# Nanobody substitutions against a Plantactinospora STAS domain-containing protein

Target, a STAS domain-containing protein from Plantactinospora: MVMTAGPLRVDVVERDRPSVTLRLAGDLAFDTSAQLLRAAERLLAEGYCRLRIDLAALRLCDSSGLSALIEVHHAARDAGGWMRPVGPSRPLLGLFARTGLDRVFLLDGTPVGDRATG

Starting nanobody (both chains are numbered sequentially): QVQLQESGGGLVQAGGSLRLSCAASGSISSIVWMGWYRQAPGKEREQVAGIFIGDTFIYADSVKGRFTISRDNDTVYLQMNSLKPEDTAVYYCAAIVPLPRGATNFEDYWGQGTQVTVSS

Computed backbone of the complex, before any changes:
């Protein structure tokens, strides 16, 4: 029996053009990742290319959730900005550190993605 | 359960090139990351390069411009050009898999390692 993910809430909690903060709460997974992607696309279209994604209230992040975060990173980079996760869970922070995504996502103030890290 | 097999290590003079391969088998459809790590004698293991699903590439600063990671289905390659004695290490392939649905944890799988030795 396959269990579905619980709900995801995506809130815009701070705007300071071109920067914006999204707070995620609940499950970022197969059933819910599109909510993040749509919210990010809308904000990018409005000129917010520097996205802080607050993960402190995120309960679950599966492979679809990780893919969604990476897609937001690519979209923000393509718009000349960056995506920075804030407050990831200990396991998710460990994944970022082991893979080097922390250098891509968490560069303070000047994320240049692949150009700066590799 | 993922199994990783490295190949392509060896002895090379400084300035030379080597190409490492890592073949993955088993439950590979869940892999979200494959990459290369290295460990020199007396040092801690460090990241070299990796690839996420969706083709995001990551390189350590010490190898940028000299090493290239690529993927062909179940196999990840590390092309190492302009090798330096400082690149001497055991190189390990690694794969990262999310735990079953309902968890936010990840499980790592490692190869046995392949020796790269760069002489002056």
């Amino acid at each position: 029996m396959v269990m579905t993910a619980g709900p995801l809430r995506v809130d815009v909690v701070e705007r300071d053009r071109p920067s914006v903060t999204l707070r995620l709460a609940g499950d970022l997974a197969f059933d819910t990742s599109a909510q993040l992607l749509r919210a990010a696309e809308r904000l990018l279209a409005e000129g917010y290319c520097r996205l802080r994604i607050d993960l402190a209230a995120l309960r679950l992040c599966d492979s679809s959730g990780l893919s969604a975060l990476i897609e937001v990173h690519h979209a923000a980079r393509d718009a000349g900005g960056w995506m920075r996760p804030v407050g990831p869970s200990r396991p998710l922070l460990g994944l970022f550190a082991r893979t080097g995504l922390d250098r891509v996502f968490l560069l303070d103030g000047t994320p240049v993605g692949d150009r700066a890290t590799g | 359960q993922v199994q990783l097999q490295e190949s392509g290590g060896g002895l090379v003079q400084a300035g030379g090139s080597l190409r490492l391969s890592c073949a993955a088998s088993g439950s590979i459809s869940s892999i979200v990351w494959m990459g290369w790590y290295r460990q020199a004698p007396g040092k801690e293991r460090e990241q070299v390069a990796g690839i996420f699903i969706g083709d995001t590439f990551i390189y350590a600063d010490s190898v940028k411009g000299r090493f290239t990671i690529s993927r062909d289905n179940d196999t990840v390659y590390l092309q190492m050009n302009s090798l330096k004695p400082e690149d001497t290490a055991v190189y390990y392939c690694a794969a990262i898999v999310p735990l079953p649905r309902g968890a936010t944890n990840f499980e790592d799988y490692w190869g046995q390692g392949t020796q790269v030795t760069v002489s002056s």

All structures and binding outcomes here are computational predictions, and none has been measured.

## Aspartate in place of Arg101, valine in place of Ala103

In the nanobody's CDR3, Arg101 grazes target Val2, Thr4 and Ala5, and Ala103 brushes target Leu60 and Cys61. Predicted binding is essentially unchanged, so the starting design remains the template. Asp101 has no steady contact, while Val103 rests on target Arg59, apparently an exchange of minor contacts.

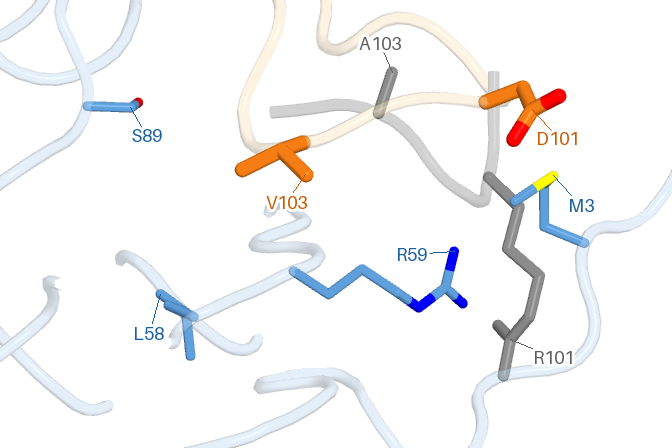
Aspartate in place of Arg101 and valine in place of Ala103 near target Leu58 and Arg59, with the old binder overlaid on the new pose (old side chains gray, new orange, target residues blue). Here and below, any dashes link polar atoms that lie close in one sampled model; the description keeps to bonds found in a majority of the models.

## Serine in place of Gly54, leucine in place of Thr56, glutamate in place of Asp108

In CDR2, Gly54 has no steady contact and Thr56 meets target Ile70; CDR3's Asp108 forms a salt bridge with target Arg98. Predicted affinity holds level, and the template stays. Ser54 skims target Ser67 and Ile70, and Leu56 reaches target Ile70 and Val104. Glu108 keeps the bridge, suggesting that either acid serves.

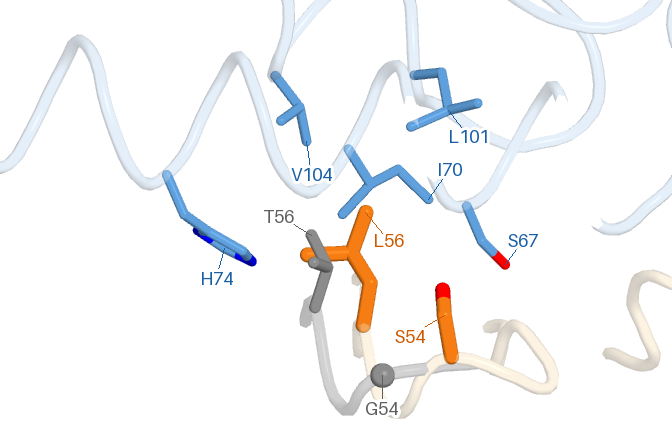
Leucine in place of Thr56 and serine in place of Gly54, with target Ser67, Ile70 and Val104.

## Phenylalanine in place of Asn105, asparagine in place of Phe106

CDR3's Asn105 lies against target Pro91, and Phe106 against target Leu92 and Leu95. Swapping them reduces predicted binding, and the design is dropped. No reliable pose emerges, but the two leucines probably need a nonpolar partner at binder position 106 itself.

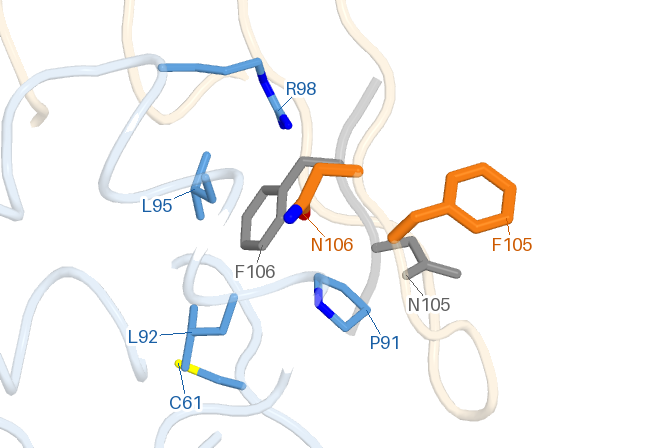
Phenylalanine in place of Asn105 and asparagine in place of Phe106, with target Pro91, Leu92 and Leu95.

## Arginine in place of Phe52, phenylalanine in place of Ile96, glycine in place of Phe106

CDR2's Phe52 covers target Ile70, Thr99 and Leu101. In CDR3, Ile96 meets target Leu95, and Phe106 meets target Leu92 and Leu95. Predicted affinity falls sharply, so the template stands. The pose is uncertain; a charge on a greasy patch and the loss of two native rings are plausible causes.

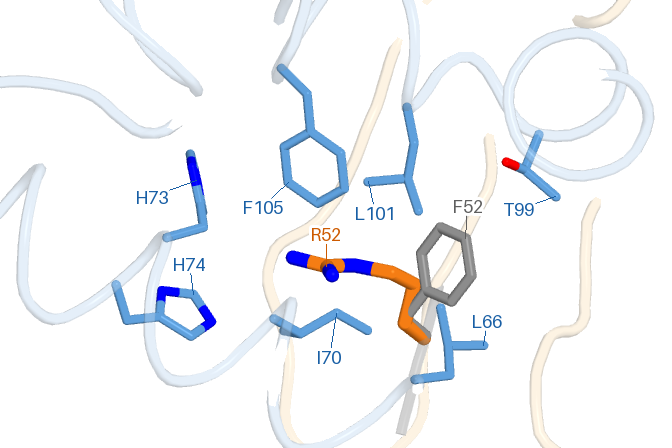
Arginine in place of Phe52, overlaid on the earlier pose, with target Leu66, Ile70, Thr99 and Leu101.

## Leucine in place of Ile53, proline in place of Phe57, phenylalanine in place of Tyr59

Within CDR2, Ile53 grazes target Ser63 and Ser67, Phe57 brushes target Asp114, and Tyr59 has no steady partner. Predicted binding is about the same, and nothing is adopted. Leu53 keeps its light contacts, Pro57 has none that last, and Phe59 skims target Arg103, so these positions seem peripheral. Binder Thr104 trades target Leu60 for Leu92 and a hydrogen bond to the Cys61 backbone.

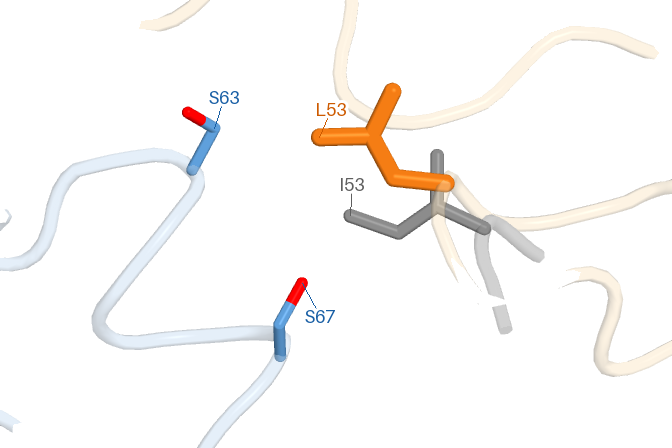
Leucine in place of Ile53, with target Ser63 and Ser67.

## Leucine in place of Ile53, phenylalanine in place of Ile58, tyrosine in place of Asp108

Binder Ile53 lightly meets target Ser63 and Ser67, CDR2's Ile58 nestles against target Gly100, Leu101 and Val104, and binder Asp108 pairs with target Arg98. Predicted affinity falls, and the template is retained. The design cannot be placed reliably. Since Leu53 is tolerated in the previous design, the bulkier Phe58 or the missing acid is the likelier cause.

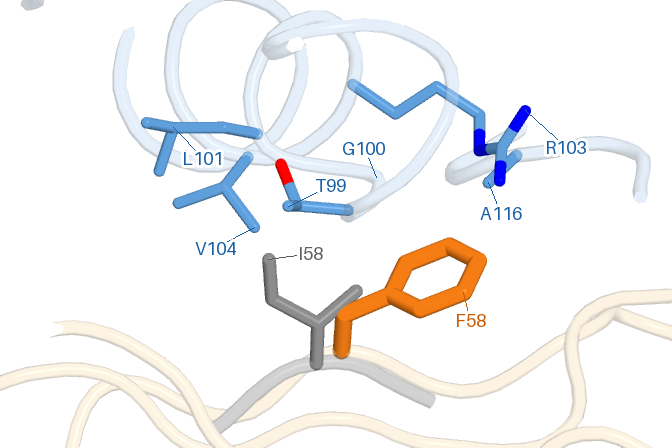
Phenylalanine in place of Ile58, with target Gly100, Leu101 and Val104.

## Phenylalanine in place of Trp33, leucine in place of Tyr59, glutamate in place of Asp108

CDR1's Trp33 leans on target Thr99, binder Tyr59 has no steady contact, and binder Asp108 bridges to target Arg98. Predicted binding hardly moves, leaving the template as it is. Phe33 still meets Thr99 and Glu108 keeps the bridge, so a smaller ring and a longer acid appear sufficient. Leu59 stays free, and binder Thr104 loses target Leu60.

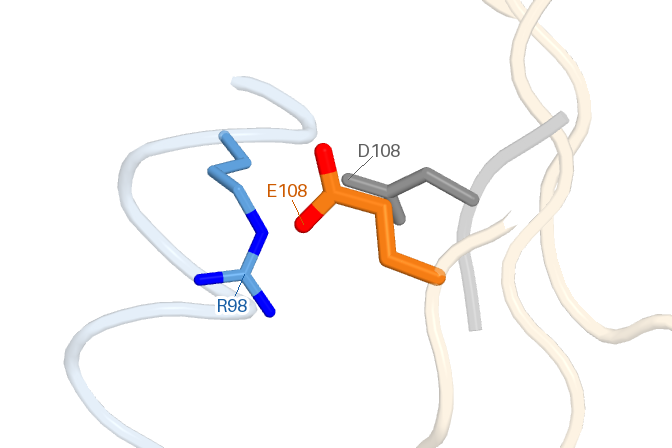
Glutamate in place of Asp108, with target Arg98.

## Asparagine in place of Trp33, valine in place of Tyr59, leucine in place of Ile96

Binder Trp33 and Ile96 touch target Thr99 and Leu95 respectively, while Tyr59 lacks a steady partner. Predicted binding is reduced, and the design is set aside. Its pose is unresolved, though losing the ring at 33 or altering the branching at 96 could loosen the fit.

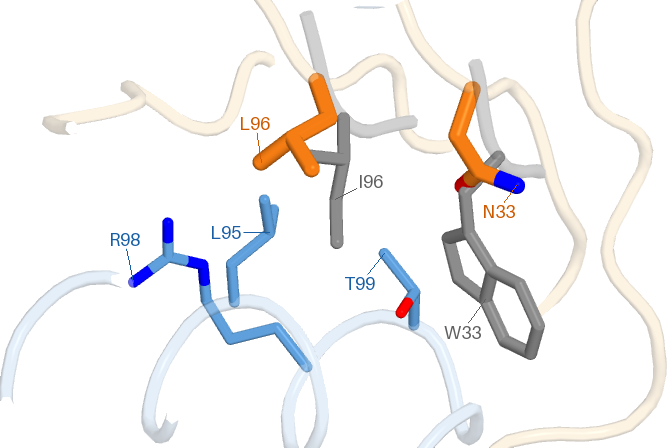
Leucine in place of Ile96 and asparagine in place of Trp33, with target Leu95, Arg98 and Thr99.

## Proline in place of Tyr59, glycine in place of Ile96, proline in place of Ala103

Of these binder residues, Ile96 rests on target Leu95, Ala103 grazes target Leu60 and Cys61, and Tyr59 makes no lasting contact. Predicted affinity falls steeply, and the template stays. No dependable pose is found. Glycine removes the side chain facing Leu95, and either proline might distort the backbone.

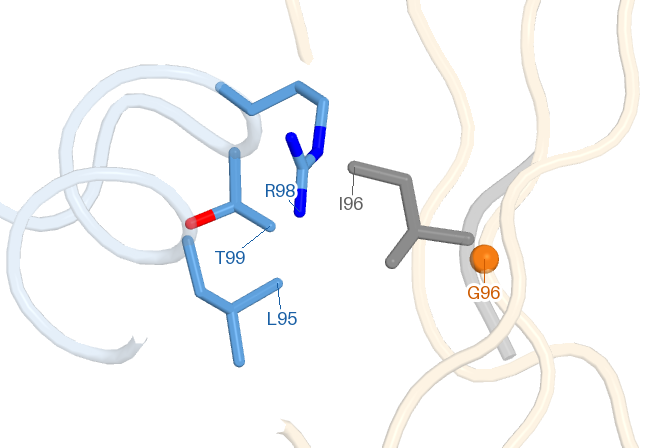
Glycine in place of Ile96, with target Leu95, Arg98 and Thr99.

## Glycine in place of Thr56, asparagine in place of Phe106

Binder Thr56 contacts target Ile70, and binder Phe106 covers target Leu92 and Leu95. Predicted binding is greatly reduced, so neither substitution is kept. The placement is unreliable, but every design lacking Phe106 has lost ground, which suggests the ring matters. Gly56 may add to the loss.

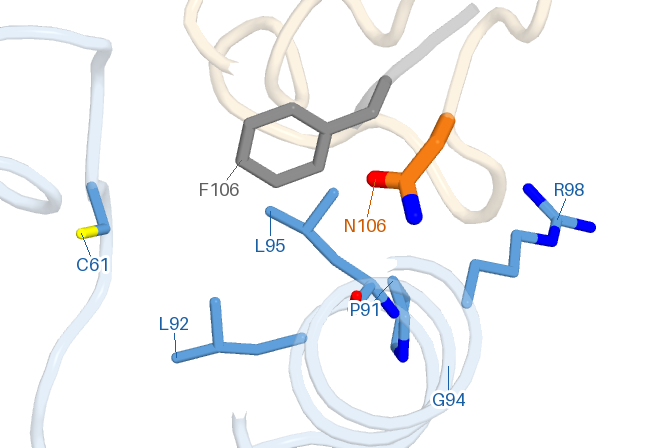
Asparagine in place of Phe106, with target Pro91, Leu92 and Leu95.

## Alanine in place of Trp33, alanine in place of Gly54, asparagine in place of Asp108

Binder Trp33 sits against target Thr99, Gly54 has no steady contact, and Asp108 pairs with target Arg98. A large fall in predicted affinity leaves the template in place. The pose is in doubt. Asparagine resembles aspartate but lacks its charge, and alanine cannot fill a ring's space; either could contribute.

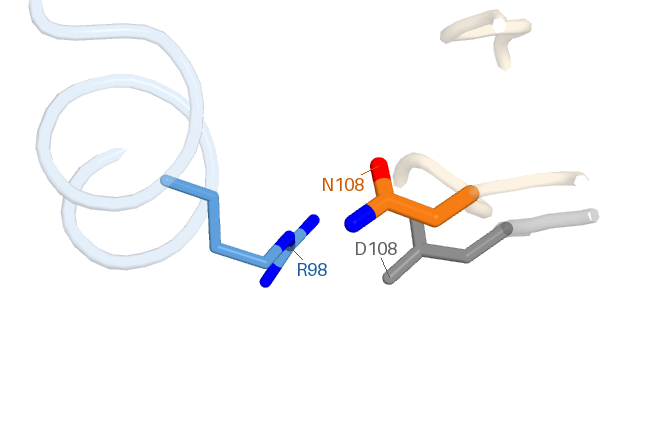
Asparagine in place of Asp108, with target Arg98.

## Valine in place of Gly54, lysine in place of Tyr59, serine in place of Asp108

Binder Gly54 and Tyr59 lack steady contacts, whereas Asp108 holds its salt bridge to target Arg98. Predicted binding is reduced, and the design is not kept. No trustworthy pose is available, but the result fits the other designs that remove the acid. Valine may also suit the CDR2 turn poorly.

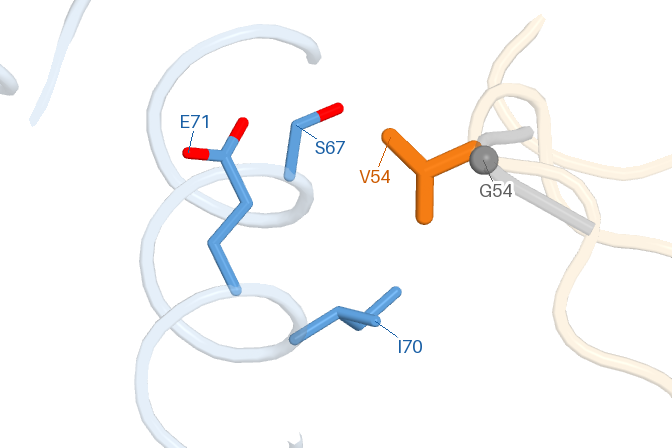
Valine in place of Gly54, with target Ser67, Ile70 and Glu71.

## Alanine in place of Ile53, leucine in place of Pro98, arginine in place of Ala103

Binder Ile53 brushes target Ser63 and Ser67. In CDR3, Pro98 has no steady contact and Ala103 grazes target Leu60 and Cys61. Predicted affinity rises sharply, and this design becomes the template.

The pose shifts. Binder Leu98 now lies against target Leu60 and Asp62, while Ala53 only skims target Ser63, and binder Arg103 skims target Leu58 and Arg59. Binder Thr104 gains hydrogen bonds to the backbone of target Arg59 and Cys61, Phe106 gains target Pro91, and Ile58 loses target Val104. Leucine's added nonpolar surface and freer backbone may seat CDR3 better, though no design isolates it.

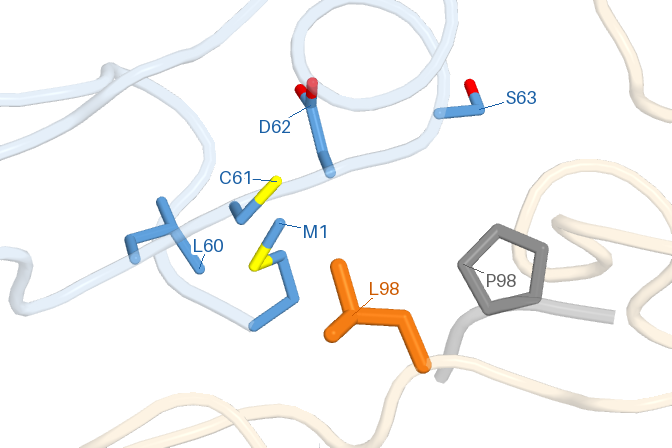
Leucine in place of Pro98, with target Leu60, Cys61 and Asp62.

## Threonine in place of Trp33, histidine in place of Gly54, glutamine in place of Arg103

Binder Trp33 rests on target Thr99, Gly54 now grazes target Ser67, and binder Arg103 brushes target Leu58 and Arg59. Predicted affinity falls, so the template holds. Thr33 scarcely reaches Thr99, His54 skims target Ser64 and Ser67, and Gln103 has no steady contact. Binder Val32 loses target Leu66, while Ile58 regains target Val104. Thinner packing around CDR1 is one plausible cause.

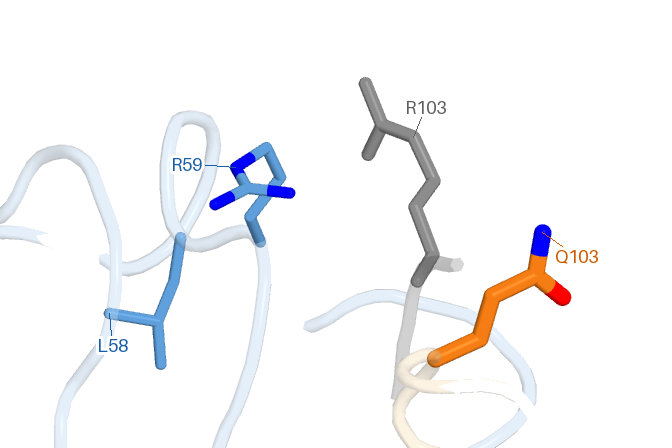
Glutamine in place of binder Arg103, with target Leu58 and Arg59.

## Isoleucine in place of Val32, phenylalanine in place of Trp33, threonine in place of Phe57

In CDR1, Val32 meets target Ser63 and Leu66, and Trp33 meets target Thr99; CDR2's Phe57 has no steady contact. Predicted binding is improved, and all three substitutions enter the template. Ile32 touches target Ser63 and Leu95, Phe33 keeps Thr99, and Thr57 stays free. Binder Ile96 loses a contact with target Arg98. A longer aliphatic chain beside a smaller ring may fit this surface better, but the credit cannot be divided.

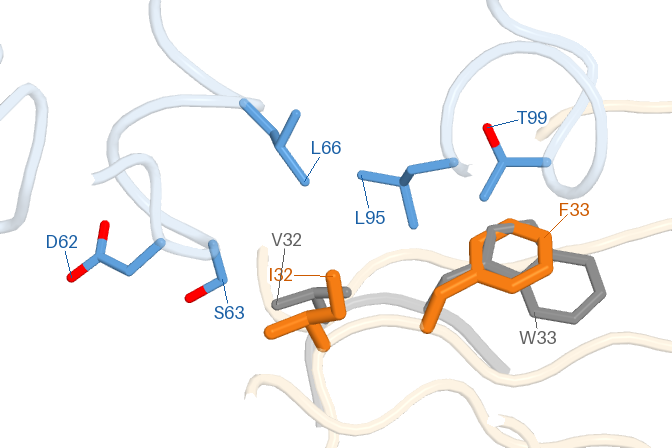
Isoleucine in place of Val32 and phenylalanine in place of Trp33, with target Ser63, Leu66, Leu95 and Thr99.

## Glycine in place of Asp55, methionine in place of Thr104

CDR2's Asp55 has no steady contact. CDR3's Thr104 touches target Leu60 and hydrogen-bonds to the backbone of target Arg59 and Cys61. Predicted affinity rises, making this the new template. Met104 gives up those bonds but spreads across target Leu58, Arg59, Leu60 and Leu92, while binder Asn105 loses target Pro91. A flexible nonpolar chain probably suits this leucine cluster, although Gly55, still without steady contact, could help indirectly.

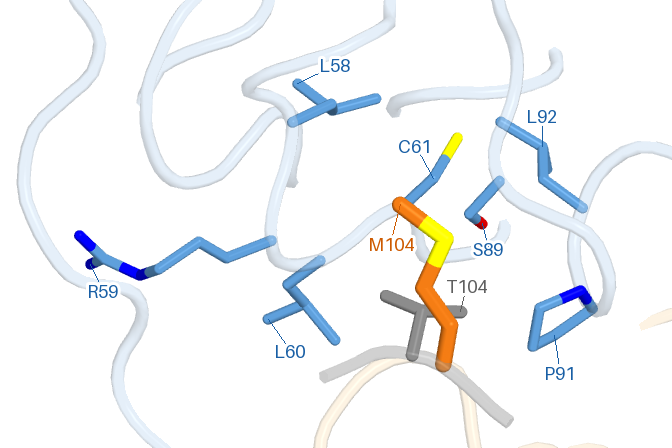
Methionine in place of Thr104, with target Leu58, Arg59, Leu60 and Leu92.

## Asparagine in place of Phe52, arginine in place of Ile96, phenylalanine in place of Met104

Binder Phe52 covers target Leu66, Ile70, Thr99 and Leu101; Ile96 meets target Leu95; and Met104 spans target Leu58, Arg59, Leu60 and Leu92. Predicted binding is much reduced, and the template stands.

The nanobody takes a different pose. Asn52 only grazes target Ser67 and Ile70. Arg96 touches target Leu37 and hydrogen-bonds to Ser33 and the Phe30 backbone, while Phe104 lands on target Leu37, Glu41, Leu44 and Ala75. Polar residues at 52 and 96 probably no longer match the original hydrophobic site.

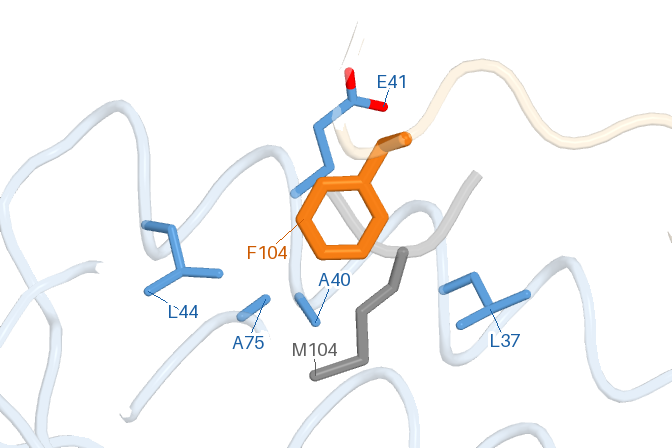
Phenylalanine in place of Met104, with the old binder overlaid on the new pose, near target Leu37, Glu41, Leu44 and Ala75.

## Serine in place of Thr56, leucine in place of Val97, alanine in place of Gly102

Binder Thr56 lies against target Ile70, while CDR3's Val97 and Gly102 have no steady partners. Predicted binding is effectively unchanged, and the template stays. Ser56 still meets Ile70, and Leu97 and Ala102 remain free, so the interface seems little affected.

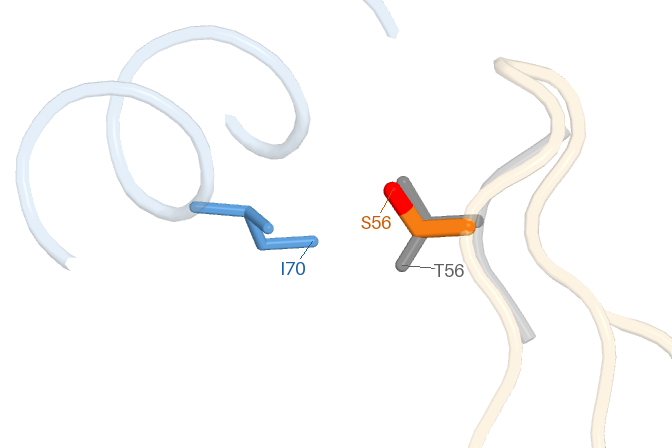
Serine in place of Thr56, with target Ile70.

## What this target wants from a binder

The best design is the template carrying Ile32, Phe33, Ala53, Gly55, Thr57, Leu98, Arg103 and Met104. Its modelled interface is confident, and its predicted binding is far better than the start's.

Final nanobody: QVQLQESGGGLVQAGGSLRLSCAASGSISSIIFMGWYRQAPGKEREQVAGIFAGGTTIYADSVKGRFTISRDNDTVYLQMNSLKPEDTAVYYCAAIVLLPRGRMNFEDYWGQGTQVTVSS

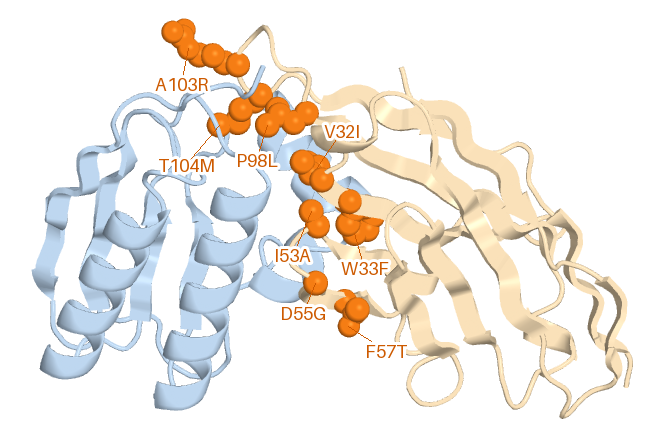
The final complex, with the target pale blue, the binder pale orange and side chains that differ from the start as orange spheres.

The predictions favor broad nonpolar coverage. Binder Phe52 covers target Leu66, Ile70, Thr99 and Leu101, and Phe106 covers target Pro91, Leu92 and Leu95. Binder position 33 appears to need a ring against target Thr99. Aliphatic chains fill the rest: binder Ile32 and Ile96 at target Leu95, Ile58 at target Gly100, Leu101 and Val104, and Leu98 and Met104 around target Leu60.

Polar contacts complete the modelled interface. Binder position 108 favors aspartate or glutamate opposite target Arg98. Framework Tyr37 and Gln47, never varied, hydrogen-bond to the backbone of target Arg98 and Thr99 respectively, and Gln47 also bonds to target Arg103. Binder Arg103 lies close to the like-charged target Arg59, so its own value is uncertain. Binder positions 53, 56 and 57 accept several side chains.

Although substitutions always come in groups, the predictions argue against removing the rings at binder positions 33, 52 and 106, replacing Ile96, or losing the negative charge at 108.